Antibody Fv design against a Morganellaceae SWIM-type domain-containing protein

The target was a SWIM-type domain-containing protein from Morganellaceae, possibly a single domain of it: MRVMKVYCPVCGEQATIRKIQMEGVDNIPHIYCSCNDFECGHTYMLTLTFSHTIQPSNLKSASNQPILPL

The starting antibody Fv was: VH: QVQLVQSGAEVKKPGSSVKVSCKVSGGSVRILYLNWVRQAPGQGLEWMGRILPIRGVINYAQKFQGRVTITADESTSTAYMELSSLRSEDTAVYYCARREIGEGLAIWGQGTMVTVSS VL: DIQMTQSPSSLSASVGDRVTITCQASQDVSDYLNWYQHKPGKAPNLLISDADDLVTGVPSRFSGSGSGTHFTFTISSLQPEDIATYYCQHSLGGYPWTFGQGTKLEIK

Co-folded model of the target and the binder:
């Protein structure tokens, strides 16, 4: 599946992405969603943020240290 | 891990009612629709209805409208399905089931056999 | 309500065979279609979500495809433990969920 899907965290039904806004000093995507189930009626916002490194970067900073995630 | 544990088998007479319980452990009964599905002998799976307690939403399949009542008790983390005016064709295994987010019905109770006979 | 029609209703195949089951929806369900395996005495087991997303822990010989109204479920190489009845089920929001009538798979 290549299309990003979102689901309502309250009822579990499919949701629709209404808009994506880049916000904050780190320009973090804010994804505004609405549940497709009218009776649930949940509207919510997700953010895409860095979680964790699986394998550290091989790149080095100007001070000869690994580049840390934002 | 979320688990769904159902009440035991029941034998009922035509015209009576049955109430099957489904206890949610390892999670909340309040969120994510809890569904009821049955299978009569020699028949396929049949969706009966669902409940979302946090929003007070209950939906029934049209076939069961008027005979089925789905409820939840948050204090015991238990959902109930009651089917009234039982007929022999209501003999079936009754399941509760819930999705994981982003999946179909991933979590199923063990099933409750309900036999309707005179 | 959305009717789900599976084909065939039953089939018999040999170990190692490629098995294909189809599911037709009476109206567009996008890719919100799930596949289940059901063995006697056990609860149904979810194999595939959203047409083609294999559930974690399900063997890779199981696959699905399709969108809209026509869907296909495939077992690439049938194993003895795959004897079961298979069901499709749509999960389109705003409609009562319905299951196909099932496909009984036997091994000859």
């Amino acid at each position: 599946m290549r299309v990003m899907k979102v689901y309502c965290p309250v009822c579990g039904e499919q949701a629709t992405i209404r808009k994506i806004q880049m916000e904050g000093v780190d320009n973090i995507p804010h994804i505004y969603c609405s549940c497709n189930d009218f009776e649930c009626g949940h509207t919510y916002m997700l953010t895409l943020t860095f979680s964790h490194t699986i394998q550290p970067s091989n790149l080095k900073s100007a001070s000869n240290q690994p580049i840390l995630p934002l | 891990q979320v688990q769904l544990v159902q009440s035991g088998a029941e034998v009922k007479k035509p015209g009576s009612s049955v109430k099957v319980s489904c206890k949610v452990s390892g999670g909340s009964v309040r969120i994510l629709y809890l569904n009821w599905v049955r299978q009569a002998p020699g028949q396929g799976l049949e969706w009966m209805g669902r409940i979302l307690p946090i929003r007070g939403v209950i939906n029934y399949a049209q076939k069961f409208q008027g005979r089925v009542t789905i409820t939840a008790d948050e204090s015991t983390s238990t959902a109930y399905m009651e089917l009234s005016s039982l007929r022999s064709e209501d003999t079936a295994v009754y399941y509760c089931a819930r999705r994981e987010i982003g999946e179909g019905l991933a979590i199923w109770g063990q099933g409750t056999m309900v036999t309707v006979s005179s | 309500d959305i009717q789900m029609t599976q084909s065939p209703s039953s089939l018999s195949a040999s170990v190692g065979d490629r098995v294909t089951i189809t599911c037709q929806a009476s109206q567009d369900v996008s890719d919100y279609l799930n596949w289940y395996q059901h063995k006697p005495g056990k609860a149904p087991n979810l194999l595939i979500s959203d047409a083609d997303d294999l559930v974690t822990g399900v063997p890779s010989r199981f696959s699905g495809s399709g969108s809209g109204t026509h869907f296909t479920f495939t077992i690439s190489s049938l194993q003895p433990e795959d004897i079961a009845t298979y069901y499709c089920q749509h999960s389109l929001g705003g409609y009562p969920w319905t299951f196909g009538q099932g496909t009984k798979l036997e091994i000859k």

The site lay in the target's loops, mainly along K5 to Q14 and N36 to H42. Residues are numbered sequentially along each chain, not by an antibody scheme, and binder residues carry the label VH or VL. All structures and binding effects described here were computed, and none was measured.

In the starting model, VH I31, L32, Y33, L52 and R55 covered a patch formed by target V10, C11 and C40. VH Y33, R50, N59 and R99 made polar contacts with the target's acidic E13, D37 and E39, and VH I101 lay against target Y7 and P9. VL met target K5, Y7 and Q14. Each design was built on and compared with the current lead, initially the starting Fv.

The first design, VH I31W+V57H, was expected to be a much weaker binder. VH I31 had rested against target V10 and VH V57 against target E39, but the mutant could not be placed reliably on the target. Either ring may have been too bulky, though there were no contacts to check this against.

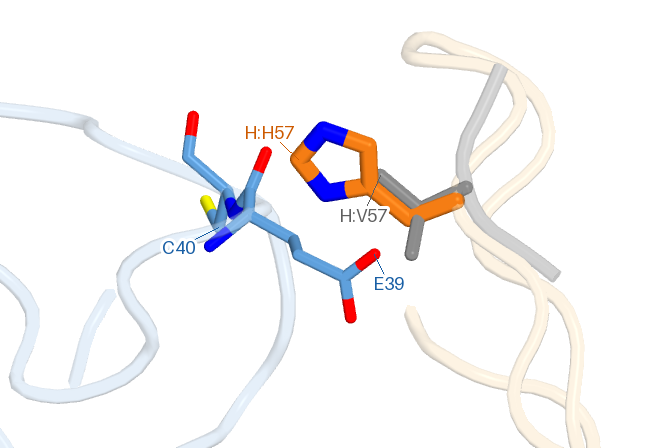
VH V57H laid onto the earlier design's pose near target E39 and C40, with the old side chain gray, the new one orange and target residues blue. These views use one predicted model apiece and draw its polar contacts as dashes; the text follows the consensus of the predictions, so the two can differ.

VH E103L was predicted to be neutral and was not kept. Neither glutamate nor leucine at this CDR-H3 position made a consistent contact with the target, which probably explained why removing the charge mattered so little.

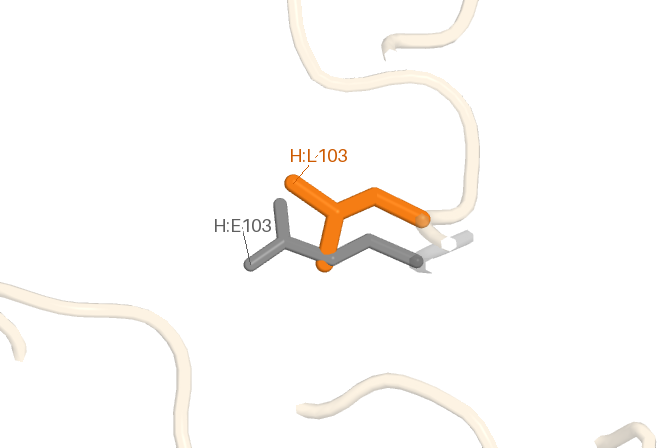
VH E103L, with no target residue near enough to be drawn.

VH R99K + VL G93P gave a predicted gain and became the current lead. In CDR-H3, the lysine kept the arginine's hydrogen bond to the backbone of target G12, and lay against target E13 without the former salt bridge. In CDR-L3, proline exchanged glycine's backbone hydrogen bond to target Q14 for packing against target D37. VH I101 also reached target G12, while VH R50 lost its salt bridge to target D37. Added packing and a stiffer loop may have outweighed the lost polar contacts, but the mutations' effects could not be separated.

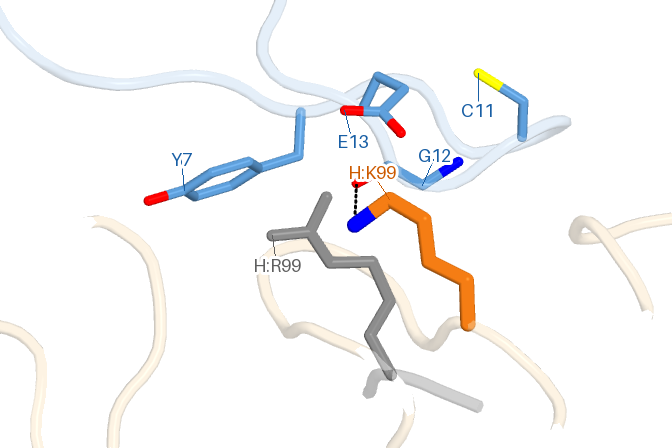
VH R99K with target Y7, C11, G12 and E13.

With VH R55Y+E103L, predicted binding was stronger, and both mutations were carried forward. VH R55, in CDR-H2, had touched target C40 and hydrogen-bonded to its backbone. Tyrosine spread across target V10, C40 and H42 and hydrogen-bonded to that histidine, although VH I101 lost contact with target P9. VH L103 still made no lasting contact and had been neutral alone, so the tyrosine was the likelier cause. A broad ring with a polar tip appeared to suit this nonpolar patch edged by histidine.

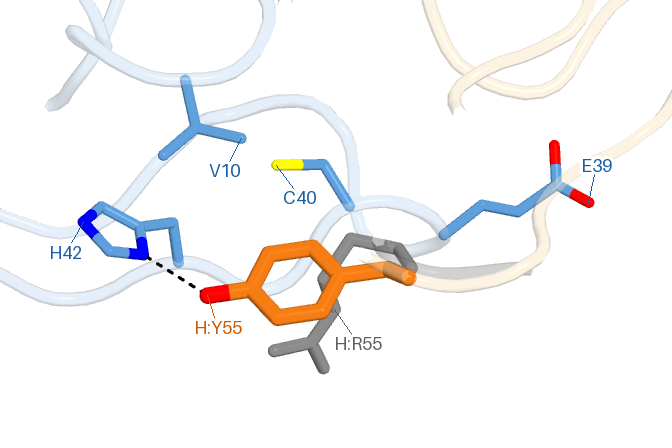
VH R55Y with target V10, E39, C40 and H42.

VH Y55L + VL W97Y was predicted to be deleterious. Leucine retained target C40 but gave up V10 and H42. VL Y97, in CDR-L3, hydrogen-bonded to target E13, which tryptophan had only grazed, and VH R50 gained salt bridges to target E13 and D37, while VL P93 left D37. The new polar contacts apparently did not make up for the lost packing.

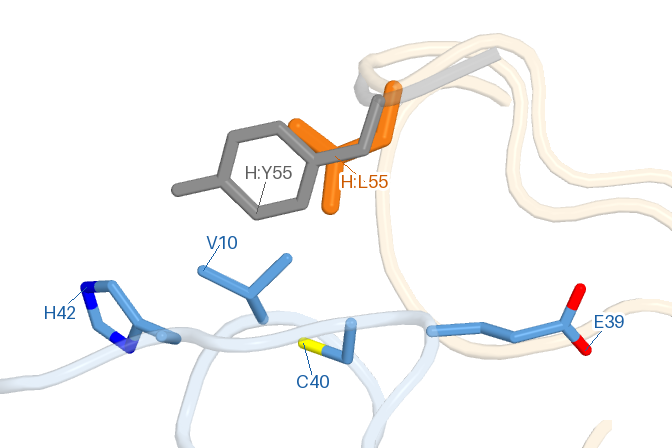
VH Y55L beside target V10, E39, C40 and H42.

VH Y33N + VL P93S produced a large predicted loss. VH Y33 had bridged target C11 and D37, hydrogen-bonding to the latter, whereas asparagine reached only C11 and bonded to its backbone. VL P93 had lain against target N36 and D37, and serine formed hydrogen bonds with both. Nearby, VH I31 and L32 lost their hold on target V10 and C11, including a backbone hydrogen bond. This loosening of CDR-H1 was a plausible cause, and new salt bridges from VH R50 and K99 did not rescue the design.

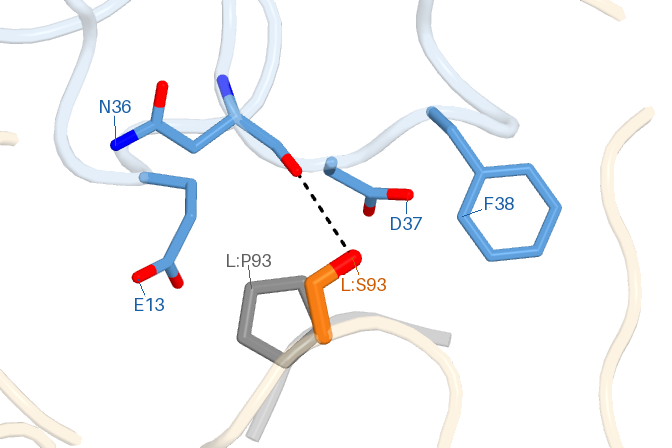
VL P93S with target E13, N36, D37 and F38.

VL D50W was expected to hurt. In the current lead, this CDR-L2 aspartate hydrogen-bonded to target Q14. Tryptophan packed against target Y7 and Q14 instead, but VL D31 lost its salt bridge to target K5 and its hydrogen bond to Q14, and VL Y32 shifted from target Q14 to E13. The large ring seemed to disrupt a polar network worth more than the surface it covered.

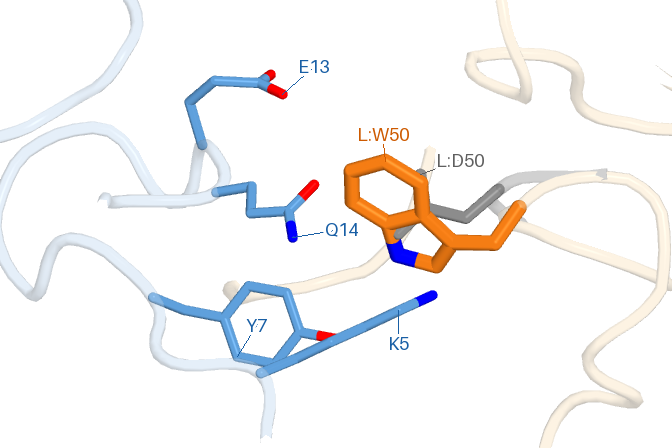
VL D50W among target K5, Y7, E13 and Q14.

For VL Y32N+S91A, predicted binding was weaker. The CDR-L1 tyrosine had leaned on target Q14 and hydrogen-bonded to target N36, while asparagine only hydrogen-bonded to Q14. VL residue 91, in CDR-L3, scarcely reached target E13 as either serine or alanine. The contacts therefore pointed toward the missing tyrosine, although neither mutation was tried alone.

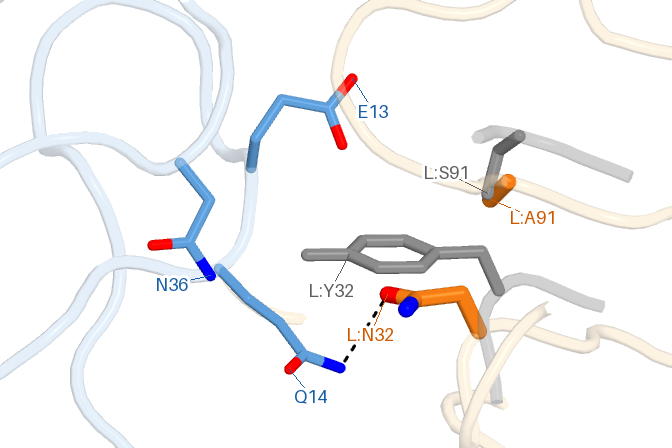
VL Y32N+S91A with target E13, Q14 and N36.

VH I31L+Y33D was predicted to be strongly deleterious. The original CDR-H1 residues had covered target V10, C11 and D37, and no dependable binding arrangement emerged for the mutant. Aspartate would remove the ring and bring a negative charge near target D37, a reasonable but unconfirmed explanation.

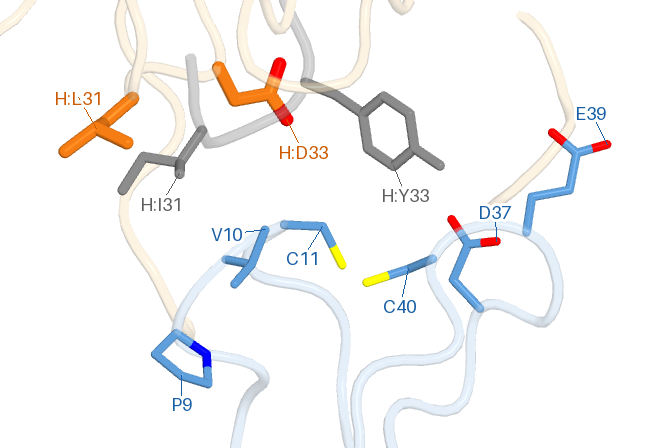
VH I31L+Y33D with target P9, V10, C11, D37, E39 and C40.

The design with VH L52N + VL D50H was expected to be a far weaker binder. VH L52, in CDR-H2, had nestled among target V10, C11 and C40, and VL D50 had hydrogen-bonded to target Q14. The mutant's placement was too uncertain to assign contacts. A polar amide probably suited the nonpolar patch poorly, but the histidine could also have contributed.

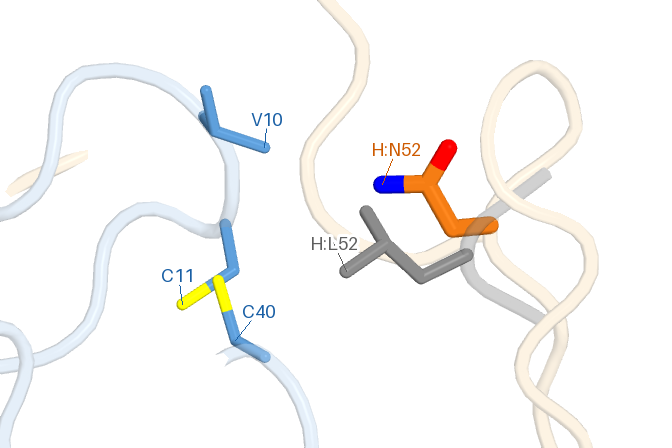
VH L52N laid onto the earlier design's pose, with target V10, C11 and C40.

VH K99R + VL P93S led to a predicted loss. Arginine restored the salt bridge to target E13 but lacked lysine's hydrogen bond to the target G12 backbone, and VH I101 moved from target G12 to P9. Serine kept proline's contact with target D37 but not N36. Close fit around target G12 and N36 may have counted for more than the added charge pairing.

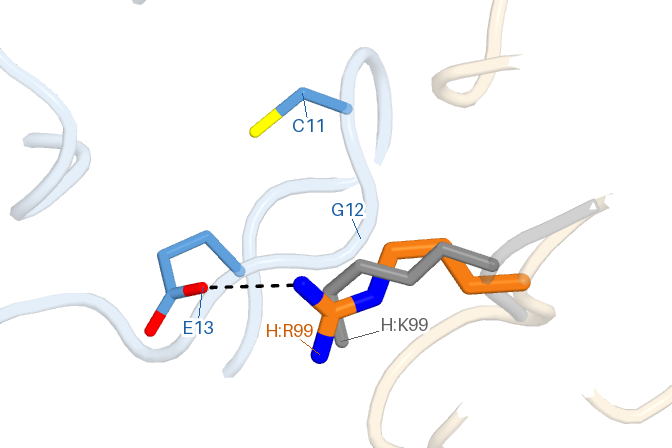
VH K99R with target C11, G12 and E13.

VH L52M+Y55V was expected to hurt badly. Together, leucine and tyrosine had covered target V10, C11, C40 and H42. Methionine only brushed target C11 and D37, and the short valine hardly reached target C40. VH I31 and L32 also lost their contacts, with VH R30 and Y33 meeting target V10 instead. This suggested that the two CDR-H2 residues helped keep CDR-H1 seated as well.

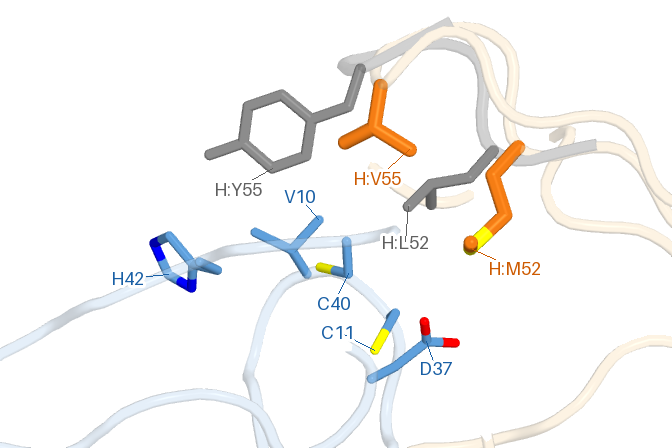
VH L52M+Y55V with target V10, C11, D37, C40 and H42.

VH Y55D made predicted binding weaker. Aspartate lost the tyrosine's packing and its hydrogen bond to target H42, leaving only glancing contact with target E39 and C40. As a single mutation, it directly supported the value of the tyrosine, though repulsion from target E39 may have added to the cost.

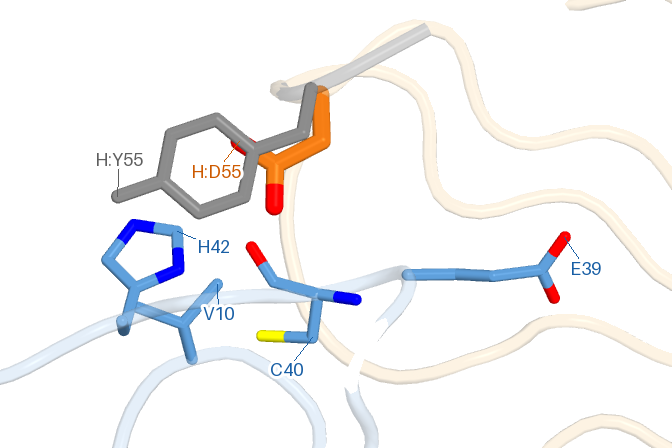
VH Y55D near target V10, E39, C40 and H42.

VH I54F + VL S91Y was predicted to be deleterious. Both positions had been marginal to the interface. The CDR-H2 phenylalanine now packed against target V10, and tyrosine lay against target E13 and hydrogen-bonded to target Q14. VL P93 lost target D37, which paired with VH R50. Crowding in CDR-L3 was possible, but these mostly added contacts did not explain the result.

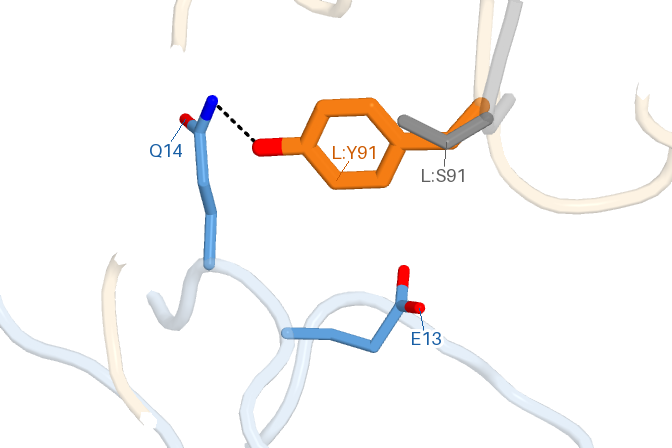
VL S91Y with target E13 and Q14.

Combining VH I31L+K99R gave a predicted loss. Leucine touched target V10 as isoleucine had. Arginine again formed a salt bridge to target E13 without the backbone hydrogen bond to target G12, and VH I101 again left G12. The repeated pattern argued for lysine at VH 99, although a cost from the leucine could not be excluded.

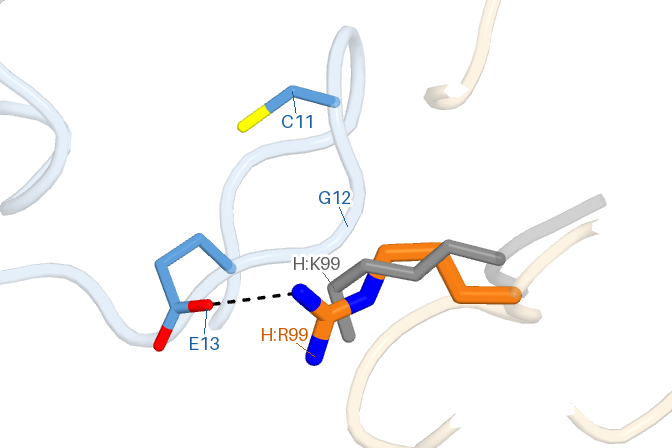
VH K99R beside target C11, G12 and E13.

VH I101K left predicted binding essentially unchanged and was not adopted. The CDR-H3 lysine lay against target Y7 and G12 just as isoleucine had, presumably using the hydrocarbon part of its side chain. VH K99 gained a salt bridge to target E13, with no evident net benefit.

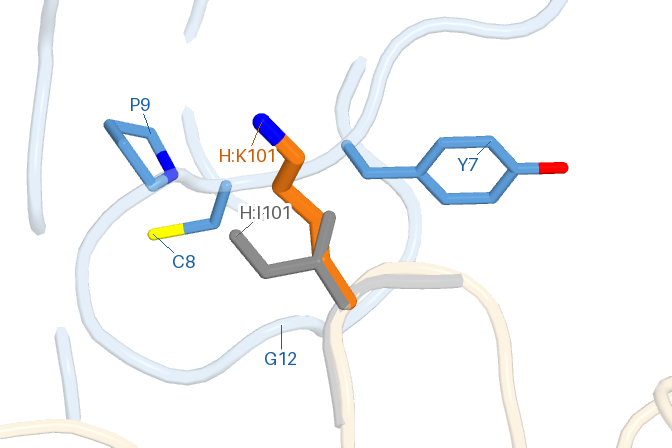
VH I101K with target Y7, C8, P9 and G12.

VH L52Y brought a large predicted loss. Leucine had fitted among target V10, C11 and C40, and with tyrosine there the Fv had no reliable placement on the target. The ring was probably too large for that space, though no contacts were available to confirm it. This single mutation isolated the position's sensitivity, which the paired asparagine and methionine designs had only suggested.

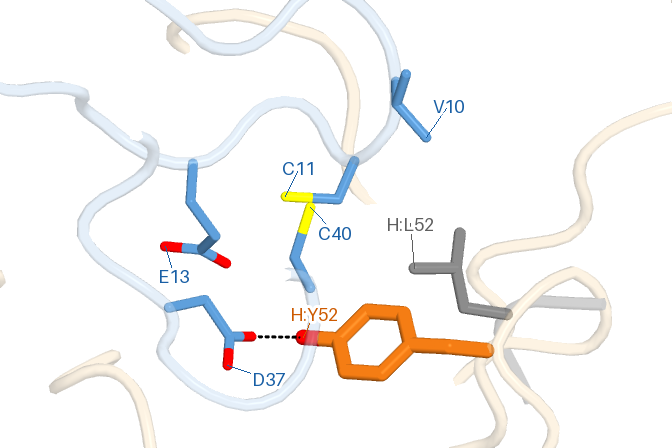
VH L52Y with target V10, C11, E13, D37 and C40.

VL S91H was predicted to be beneficial and became the current lead. Serine had only skimmed target E13, whereas histidine hydrogen-bonded to it, and VH K99 formed a salt bridge to the same glutamate. That bridge had also appeared in the neutral VH I101K design, so the histidine's own bond was the more likely source of the gain. Histidine seemed long enough to reach the carboxylate without displacing VL P93.

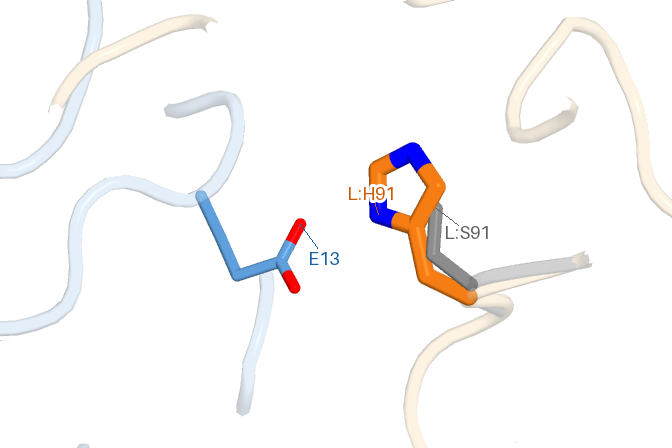
VL S91H with target E13.

The best design overall carried VH R55Y+R99K+E103L and VL S91H+G93P. It was expected to be a much stronger binder than the starting Fv, with moderate confidence in its modelled interface. Its sequence was: VH: QVQLVQSGAEVKKPGSSVKVSCKVSGGSVRILYLNWVRQAPGQGLEWMGRILPIYGVINYAQKFQGRVTITADESTSTAYMELSSLRSEDTAVYYCARKEIGLGLAIWGQGTMVTVSS VL: DIQMTQSPSSLSASVGDRVTITCQASQDVSDYLNWYQHKPGKAPNLLISDADDLVTGVPSRFSGSGSGTHFTFTISSLQPEDIATYYCQHHLPGYPWTFGQGTKLEIK

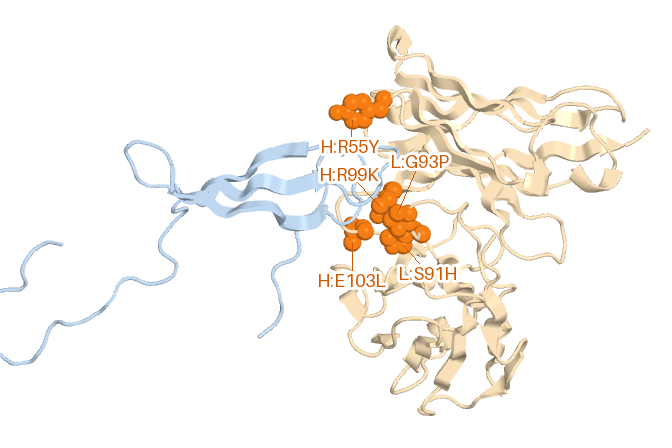
The whole final complex, with the target pale blue, the binder pale orange and the side chains that differ from the start as orange spheres.

The predictions favored a binder that closely covered the nonpolar patch of target V10, C11 and C40. At its center they preferred leucine at VH 52, flanked by a tyrosine at VH 55 that reached target H42 and a tyrosine at VH 33 that reached target D37. Aliphatic VH I31 and L32 completed the cover, with a backbone hydrogen bond from VH L32 to target V10.

Around that core, the predictions favored lysine at VH 99 against target G12 and E13, histidine at VL 91 to hydrogen-bond with target E13, and proline at VL 93 against target N36 and D37, although the lysine and proline were never tested singly. They also supported keeping acidic VL D31 and D50 and aromatic VL Y32 around target K5, Q14 and N36. VH 101 tolerated lysine, and VH 103 accepted either glutamate or leucine.

The clearest changes to avoid were tyrosine at VH 52, aspartate at VH 55 and tryptophan at VL 50, each predicted to hurt on its own. Paired mutations also argued against other replacements of VH L52, smaller aliphatic residues at VH 55, short polar residues at VH 33, and bulky rings added around VH 31, 54 and 57. Extra salt bridges to the acidic target did not reliably improve predicted binding when packing was lost with them.